# Changes to a minibinder against chloroplast ATP synthase epsilon

The target was the chloroplastic ATP synthase epsilon chain from green plants (Viridiplantae).

Target sequence: MSLQIRIITPDRVVWKTEANELILPTSTGLMGVLKDHISSLTALEIGLLKVKQKNKWTPIALMGGFALVEKNTITILVNDAKKGEEINLQEAEQTLEKTKNELEIAESLKDQIEAKLAYKRAEICLKAAQEV

Starting binder sequence: SELAKLLAEAQRLLEAAKELKEGPLSKKDKRKIERKERKVKRLFRKIFRIVGKGGLSARDKRKLMRIARKLLKIGRKIFRVIEKAAEAEAAAQ

Backbone model:
Amino acid sequence: MSLQIRIITPDRVVWKTEANELILPTSTGLMGVLKDHISSLTALEIGLLKVKQKNKWTPIALMGGFALVEKNTITILVNDAKKGEEINLQEAEQTLEKTKNELEIAESLKDQIEAKLAYKRAEICLKAAQEV
Amino acid sequence: SELAKLLAEAQRLLEAAKELKEGPLSKKDKRKIERKERKVKRLFRKIFRIVGKGGLSARDKRKLMRIARKLLKIGRKIFRVIEKAAEAEAAAQ
Repeated sequence: MSLQIRIITPDRVVWKTEANELILPTSTGLMGVLKDHISSLTALEIGLLKVKQKNKWTPIALMGGFALVEKNTITILVNDAKKGEEINLQEAEQTLEKTKNELEIAESLKDQIEAKLAYKRAEICLKAAQEV
Repeated sequence: SELAKLLAEAQRLLEAAKELKEGPLSKKDKRKIERKERKVKRLFRKIFRIVGKGGLSARDKRKLMRIARKLLKIGRKIFRVIEKAAEAEAAAQ
């Protein structure tokens, strides 16, 4: 496989793998990466990373971050990332409903922002689990 | 580690600011935020240069701590711009 993928925190490597293709959830839209992609540094949304290996896509929920594409290495710096296969679907559904209800009753600006981010994180976790 | 916690807090503030940016902001306020976001991007480029070398020396960790503190300061400034704009919009009604 032609791409080297590293998902890291400052303290550790969360996942290191090889892939044929990567789809990044960037702030300007989905960004496909193949071998020999130009060098770039891009901000990531709370969204779904997809990694293609042997014609199979692996979904990974990302809670925001940054990606550096350089040569055929993609380094993704995140605070948190979860593979779809590691997410319990029923728990993700329950969390989405809980965060939706909390968003509906949030009153202060701070509470609304925190509730909306929690809802977005729950939504992406559910999507990652569904696409396994 | 303290470094990981600082960077996580900075990222959390930046994500909150992005969410608030969807709200009713003037073009002037949006430009202010965009300038700060460009500074954020330059700081992350420095982070990747340091972590891309492999192992982290004590000097590297100190550099990353300084960068993390700058990111927190910028994130708080972005959040304040948006928060003030939201309060002004509410008061105008």

All structures and outcomes here came from a computer model, so treat them as plausible predictions that have not been checked by experiment.

## Round 1: glutamine 11 to asparagine, glutamate 15 to glutamine, phenylalanine 44 to tyrosine

Together, these changes were predicted to be very helpful, and they entered the working design. The binder's Glu15 had sat near the target's Glu45, whereas neutral Gln15 hydrogen-bonded to the target's Leu44 backbone and touched Ile46. Position 11 switched its hydrogen bond from the target's Asn79 backbone to that of Met63, and Tyr44 kept phenylalanine's contacts with target Phe66 and Leu77. Relief of charge repulsion may have contributed, but no change was isolated.

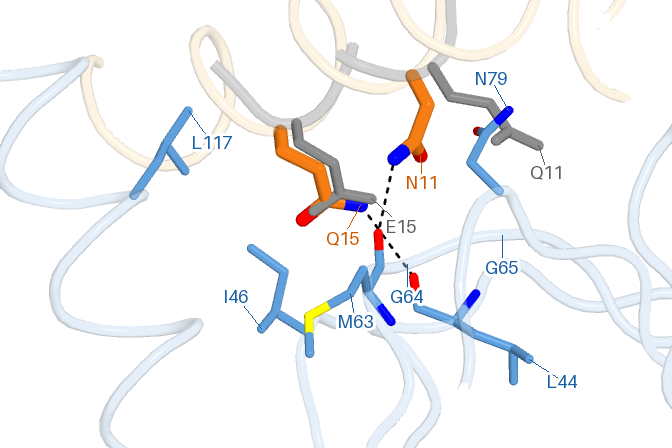
Glutamate 15 to glutamine and glutamine 11 to asparagine near target Leu44, Ile46, Met63 and Asn79, with old side chains gray, new ones orange and target residues blue. The close-ups each come from a single predicted structure, whose polar contacts are dashed; the description keeps to bonds found in a majority of the models.

## Round 2: lysine 18 to valine

Valine was predicted to be harmless but brought no gain, so lysine stayed. This first-helix position lost its salt bridge to the target's Glu45 and only grazed that residue, suggesting the charge pair added little.

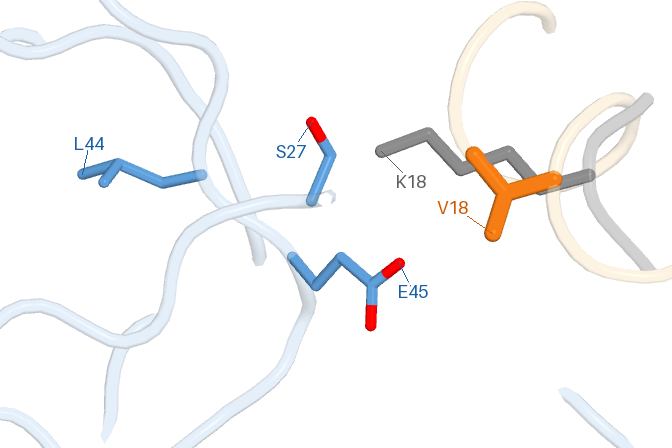
Lysine 18 to valine, beside target Ser27, Leu44 and Glu45.

## Round 3: alanine 8 to tyrosine

This change was predicted to be helpful and was kept. Alanine, in the first helix, had touched only the target's Asn79. Tyrosine also lay against the target loop of Thr9, Pro10 and Asp11, hydrogen-bonding to Thr9 and Asp11. A ring tipped with a hydroxyl probably suited this mix of proline and polar groups, even though the binder's Ser1 and Leu3 lost contact with the loop.

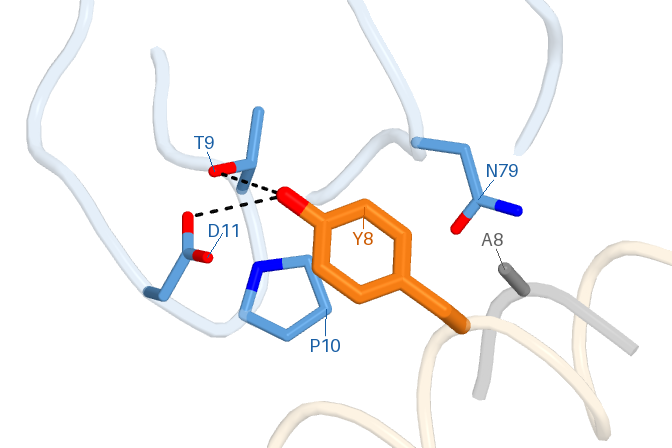
Alanine 8 to tyrosine, with target Thr9, Pro10, Asp11 and Asn79.

## Round 4: alanine 16 to leucine, valine 40 to methionine, lysine 41 to isoleucine

Predicted to be harmful, this set was dropped. Leu16 pressed against the target's helical Ile113 and Leu117, which alanine had only skimmed. In the binder's second helix, Met40 lost valine's contact with target Phe66, while Ile41 shifted from target Leu41 to Phe66. The contacts did not reveal which change was responsible.

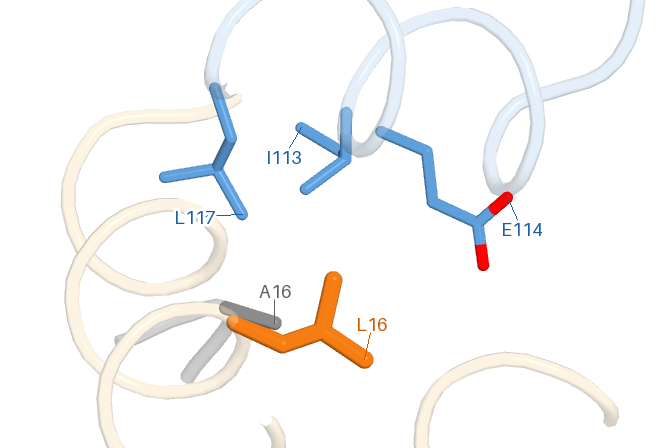
Alanine 16 to leucine, near target Ile113, Glu114 and Leu117.

## Round 5: tyrosine 8 to alanine, asparagine 11 to aspartate, arginine 45 to lysine

The combination was predicted to be very harmful and was rejected. Ala8 gave up tyrosine's hold on the target's Thr9 to Asp11 loop. The binder's new aspartate lost asparagine's hydrogen bonds to the target's Gly64 backbone and Asn79, while Lys45 still touched target Leu41. Undoing round 3 probably explained part of the damage.

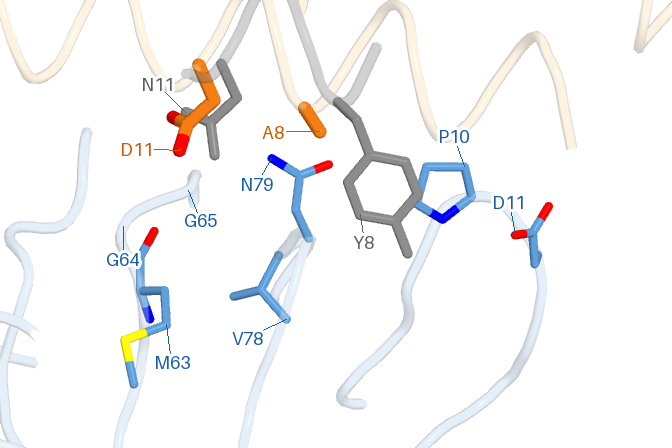
Tyrosine 8 to alanine and asparagine 11 to aspartate, with target Pro10, Asp11, Gly64 and Asn79.

## Round 6: arginine 12 to glutamate, isoleucine 74 to alanine

This pair was predicted to be helpful, and both joined the working design. Binder position 12 traded a salt bridge with the target's Glu114 for one with Arg121. Position 74, in the third helix, had no lasting target contact before or after. The new charge pair may have been better placed, though an indirect effect of Ala74 remained possible.

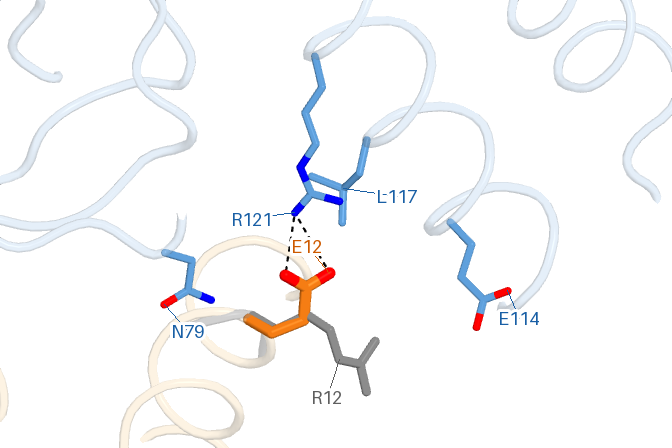
Arginine 12 to glutamate, near target Glu114, Leu117 and Arg121.

## Round 7: phenylalanine 48 to histidine

Histidine was predicted to be very harmful and was discarded. From the second helix, Phe48 had covered the target's strand residues Leu41, Phe66, Ala67, Leu68, Thr75 and Leu77. The variant could not be placed reliably, so its contacts were unknown. A polar ring probably suited this largely hydrophobic patch poorly.

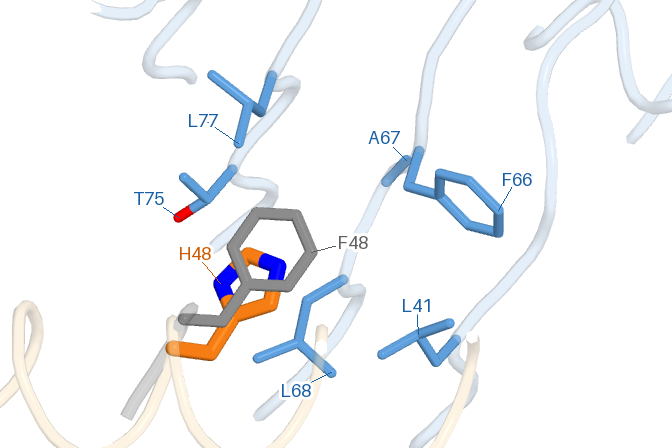
Phenylalanine 48 to histidine, laid onto the earlier design's pose, with target Leu41, Phe66, Leu68 and Leu77.

## Round 8: valine 51 to methionine

The prediction here was harmless, without benefit, and valine remained. This second-helix side chain went from brushing the target's Arg6 to brushing Ile8, apparently too lightly to matter.

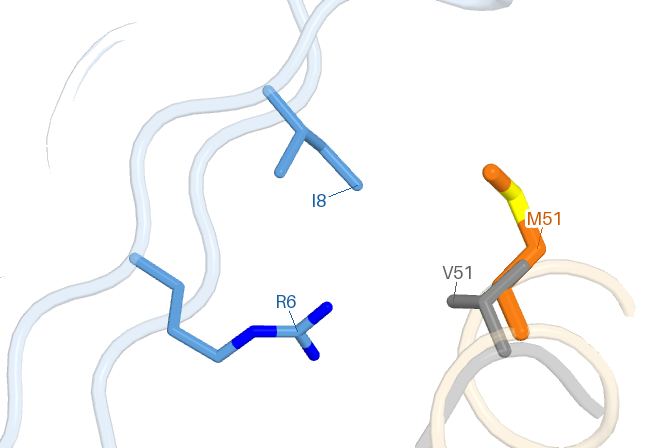
Valine 51 to methionine, beside target Arg6 and Ile8.

## Round 9: alanine 4 to glutamine, tyrosine 8 to tryptophan, tyrosine 44 to valine

These changes were predicted to be very harmful, and none was kept. Ala4 had rested on the target's Pro10, Tyr8 had bonded to the same loop, and Tyr44 had covered target Phe66 and Leu77. No dependable placement emerged for the variant, perhaps because loop and strand contacts were disturbed together.

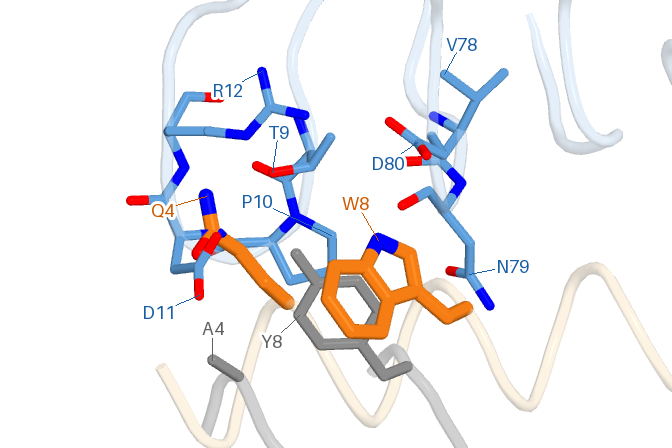
Tyrosine 8 to tryptophan and alanine 4 to glutamine, overlaid on the earlier design's pose near target Thr9, Pro10, Asp11 and Asn79.

## Round 10: tyrosine 44 to leucine

On its own, leucine was predicted to be very harmful, so tyrosine stayed. Leu44 reached the target's Phe66 but no longer Leu77, and the binder's Tyr8 lost its hydrogen bonds to target Thr9 and Asp11. A broad aromatic ring at 44 may have helped seat the whole binder.

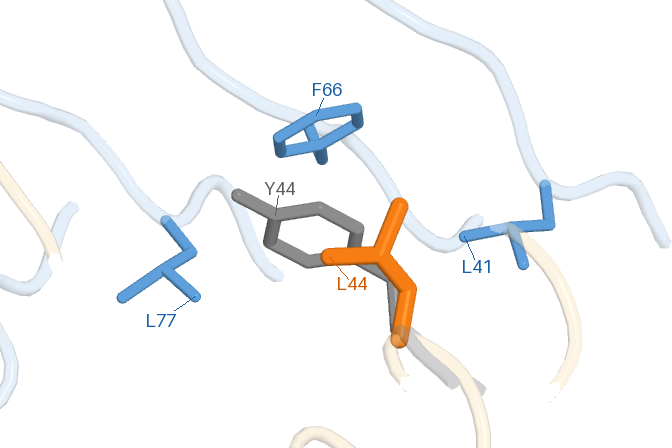
Tyrosine 44 to leucine, with target Leu41, Phe66 and Leu77.

## Round 11: asparagine 11 to tyrosine, lysine 41 to leucine, isoleucine 47 to methionine

The set was predicted to be very harmful and was abandoned. Tyr11 replaced asparagine's hydrogen bonds with one to the target's Leu44 backbone and spread over Ile46, Gly64, Gly65 and Asn79. The binder's Leu41 added contact with target Phe66, and Met47 settled against target Leu77. However, Tyr8 again lost its loop hydrogen bonds, suggesting that the extra packing came at that anchor's expense.

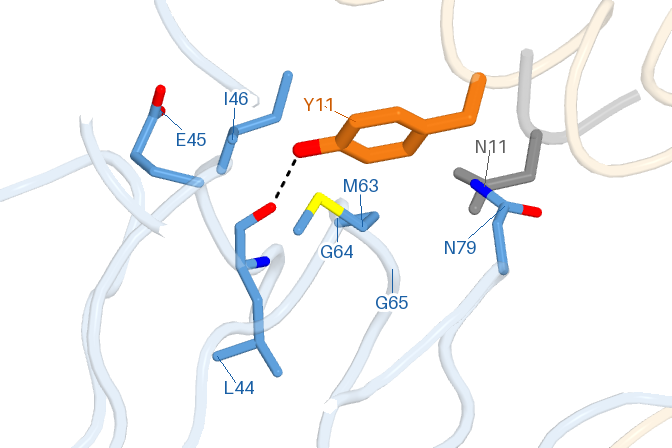
Asparagine 11 to tyrosine, among target Leu44, Ile46, Gly64, Gly65 and Asn79.

## Round 12: alanine 4 to arginine

Arginine, predicted to be very harmful, was not adopted. It exchanged alanine's contact with target Pro10 for contact with Thr9 and hydrogen bonding to Asn79, but came close to the target's positive Arg12. The binder's Tyr8 also lost its loop hydrogen bonds. Repulsion, crowding or both could have been the cause.

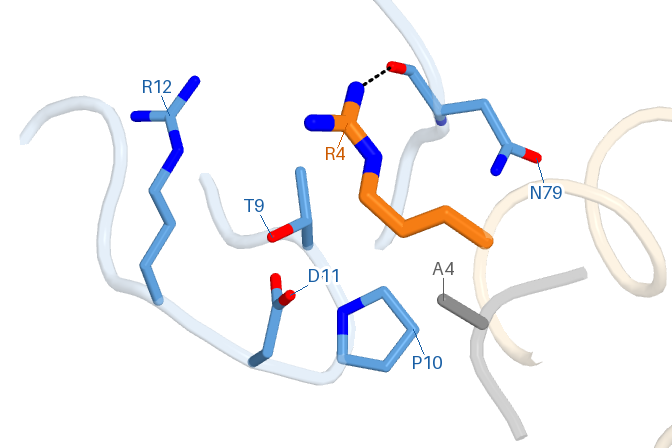
Alanine 4 to arginine, near target Thr9, Pro10, Arg12 and Asn79.

## Round 13: isoleucine 82 to alanine

Trimming this side chain was predicted to be helpful, and Ala82 was carried forward. Neither residue at this third-helix position made a persistent target contact. The target's Ile113 gained contact with the binder's Glu19 and lost it with Phe79, which did not clearly explain the benefit.

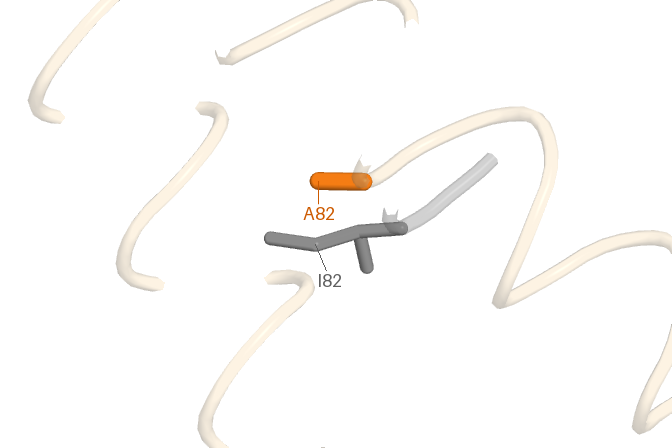
Isoleucine 82 to alanine, with no target residue near enough to draw.

## Round 14: phenylalanine 48 to isoleucine, phenylalanine 79 to tyrosine

The pair was predicted to be harmless but no better, leaving the working design unchanged. Ile48 retained the target's Phe66, Leu68, Thr75 and Leu77 while losing Leu41 and Ala67. Position 79, previously out of contact, just reached target Lys110. Set beside round 7, this suggested that hydrophobicity mattered more at 48 than having a ring.

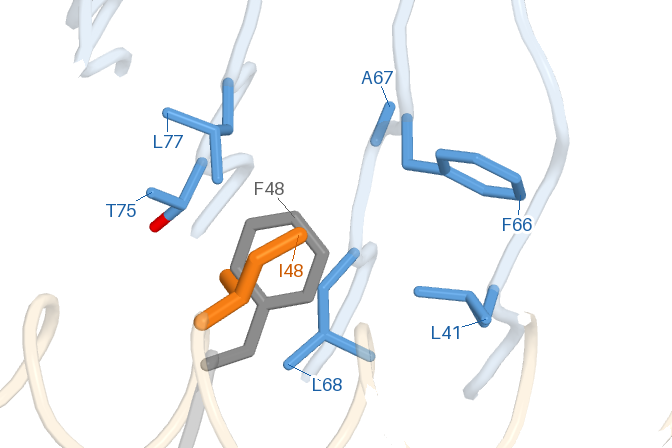
Phenylalanine 48 to isoleucine, with target Phe66, Leu68, Thr75 and Leu77.

## Round 15: valine 51 to methionine

On the updated working design, methionine was again predicted to be harmless, with no advantage, and was left out. It added contact with the target's Ile8 and preserved valine's hydrogen bond to target Arg6. That bond used the binder's backbone, which may explain the tolerance.

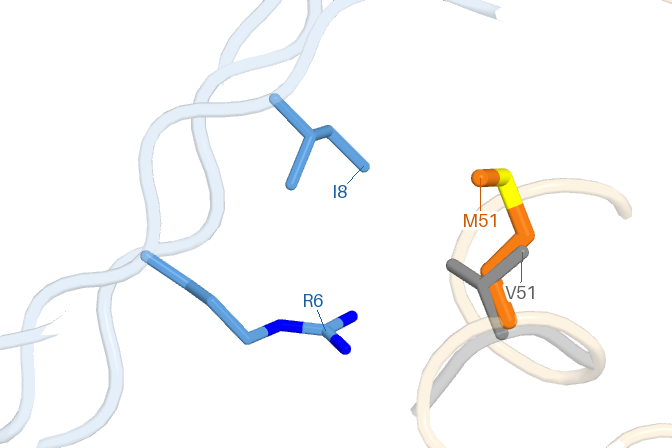
Valine 51 to methionine, next to target Arg6 and Ile8.

## Round 16: glutamine 15 to leucine, glutamate 19 to valine, glutamate 87 to tryptophan

Overall these changes were predicted to be neutral, and they were not retained. Leu15 touched the target's Gly64 as glutamine had. Val19 lost the salt bridge to target Lys120 but lay against Lys116 and Leu117, while Trp87 made fuller contact with target Leu109. Gains and losses may have cancelled.

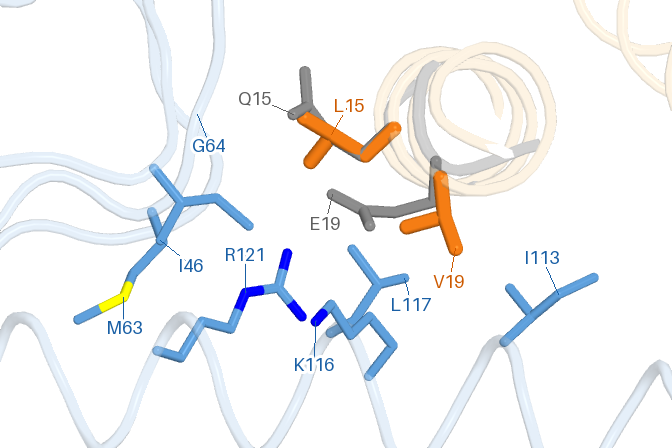
Glutamine 15 to leucine and glutamate 19 to valine, near target Gly64, Ile113, Lys116 and Leu117.

## Round 17: tyrosine 8 to serine, alanine 74 to threonine

This pair was predicted to be harmful and was set aside. Ser8 only grazed the target's Asn79, presumably being too short to carry its hydroxyl to Thr9 and Asp11. Position 74 stayed out of contact, and the binder's Glu12 lost its salt bridge to target Arg121.

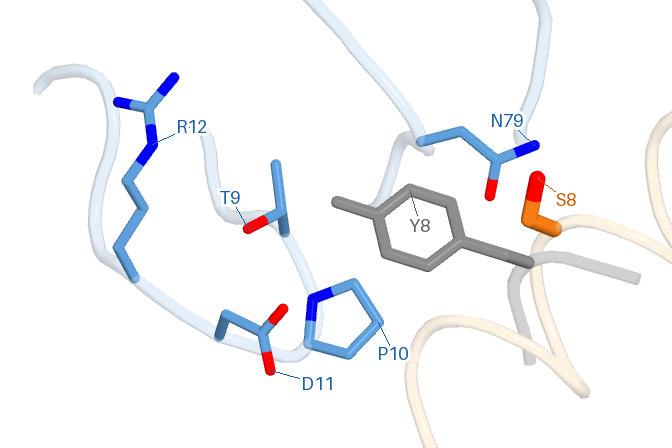
Tyrosine 8 to serine, with target Thr9, Pro10, Asp11 and Asn79.

## Round 18: tyrosine 8 to valine, glutamate 83 to proline, glutamate 87 to aspartate

A harmful effect was predicted, so the working design stood. Val8 kept contact with the target's Pro10 and Asn79 but had no hydroxyl to offer Thr9 and Asp11. Binder positions 83 and 87 lost their faint contact with target Leu109, and Glu12 again parted from target Arg121. Proline might also have strained the third helix.

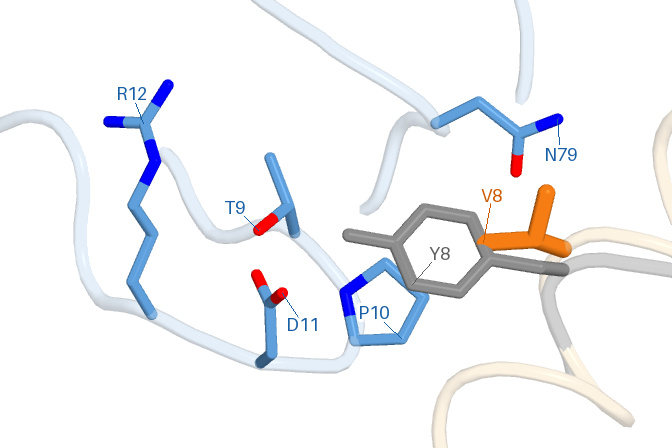
Tyrosine 8 to valine, beside target Thr9, Pro10, Asp11 and Asn79.

## The resulting design

The best design came from round 13 and was predicted to be a large improvement on the start. It carried alanine 8 to tyrosine, glutamine 11 to asparagine, arginine 12 to glutamate, glutamate 15 to glutamine, phenylalanine 44 to tyrosine, isoleucine 74 to alanine and isoleucine 82 to alanine.

Final sequence: SELAKLLYEANELLQAAKELKEGPLSKKDKRKIERKERKVKRLYRKIFRIVGKGGLSARDKRKLMRIARKLLKAGRKIFRVAEKAAEAEAAAQ

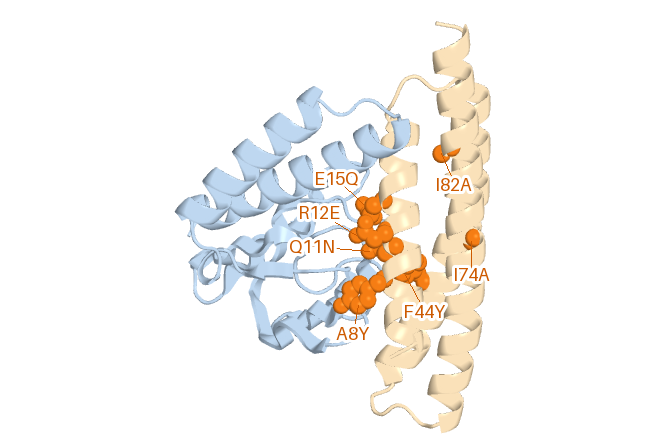
The whole final complex, with the target pale blue, the binder pale orange and side chains that differ from the start as orange spheres.

## What this target wants from a binder

In the binder's first helix, the predictions favored tyrosine at 8, bonding to the target's Thr9 and Asp11, with a small alanine nearby at 4. Asn11 bonded to target Gly64 and Asn79, Glu12 paired with target Arg121, and a neutral residue at 15 avoided a like charge near target Glu45, although these were all favored only within combined changes.

In the second helix, the predictions favored an aromatic residue at 44 and a sizeable hydrophobic one at 48, over the target's strands around Phe66 and Leu77. In the third, they favored alanine at 82 for no evident reason.

They argued against arginine at 4, leucine at 44 and histidine at 48, and against every combination that replaced Tyr8. Added contacts elsewhere never made up for losing that tyrosine's hydrogen bonds to the target loop.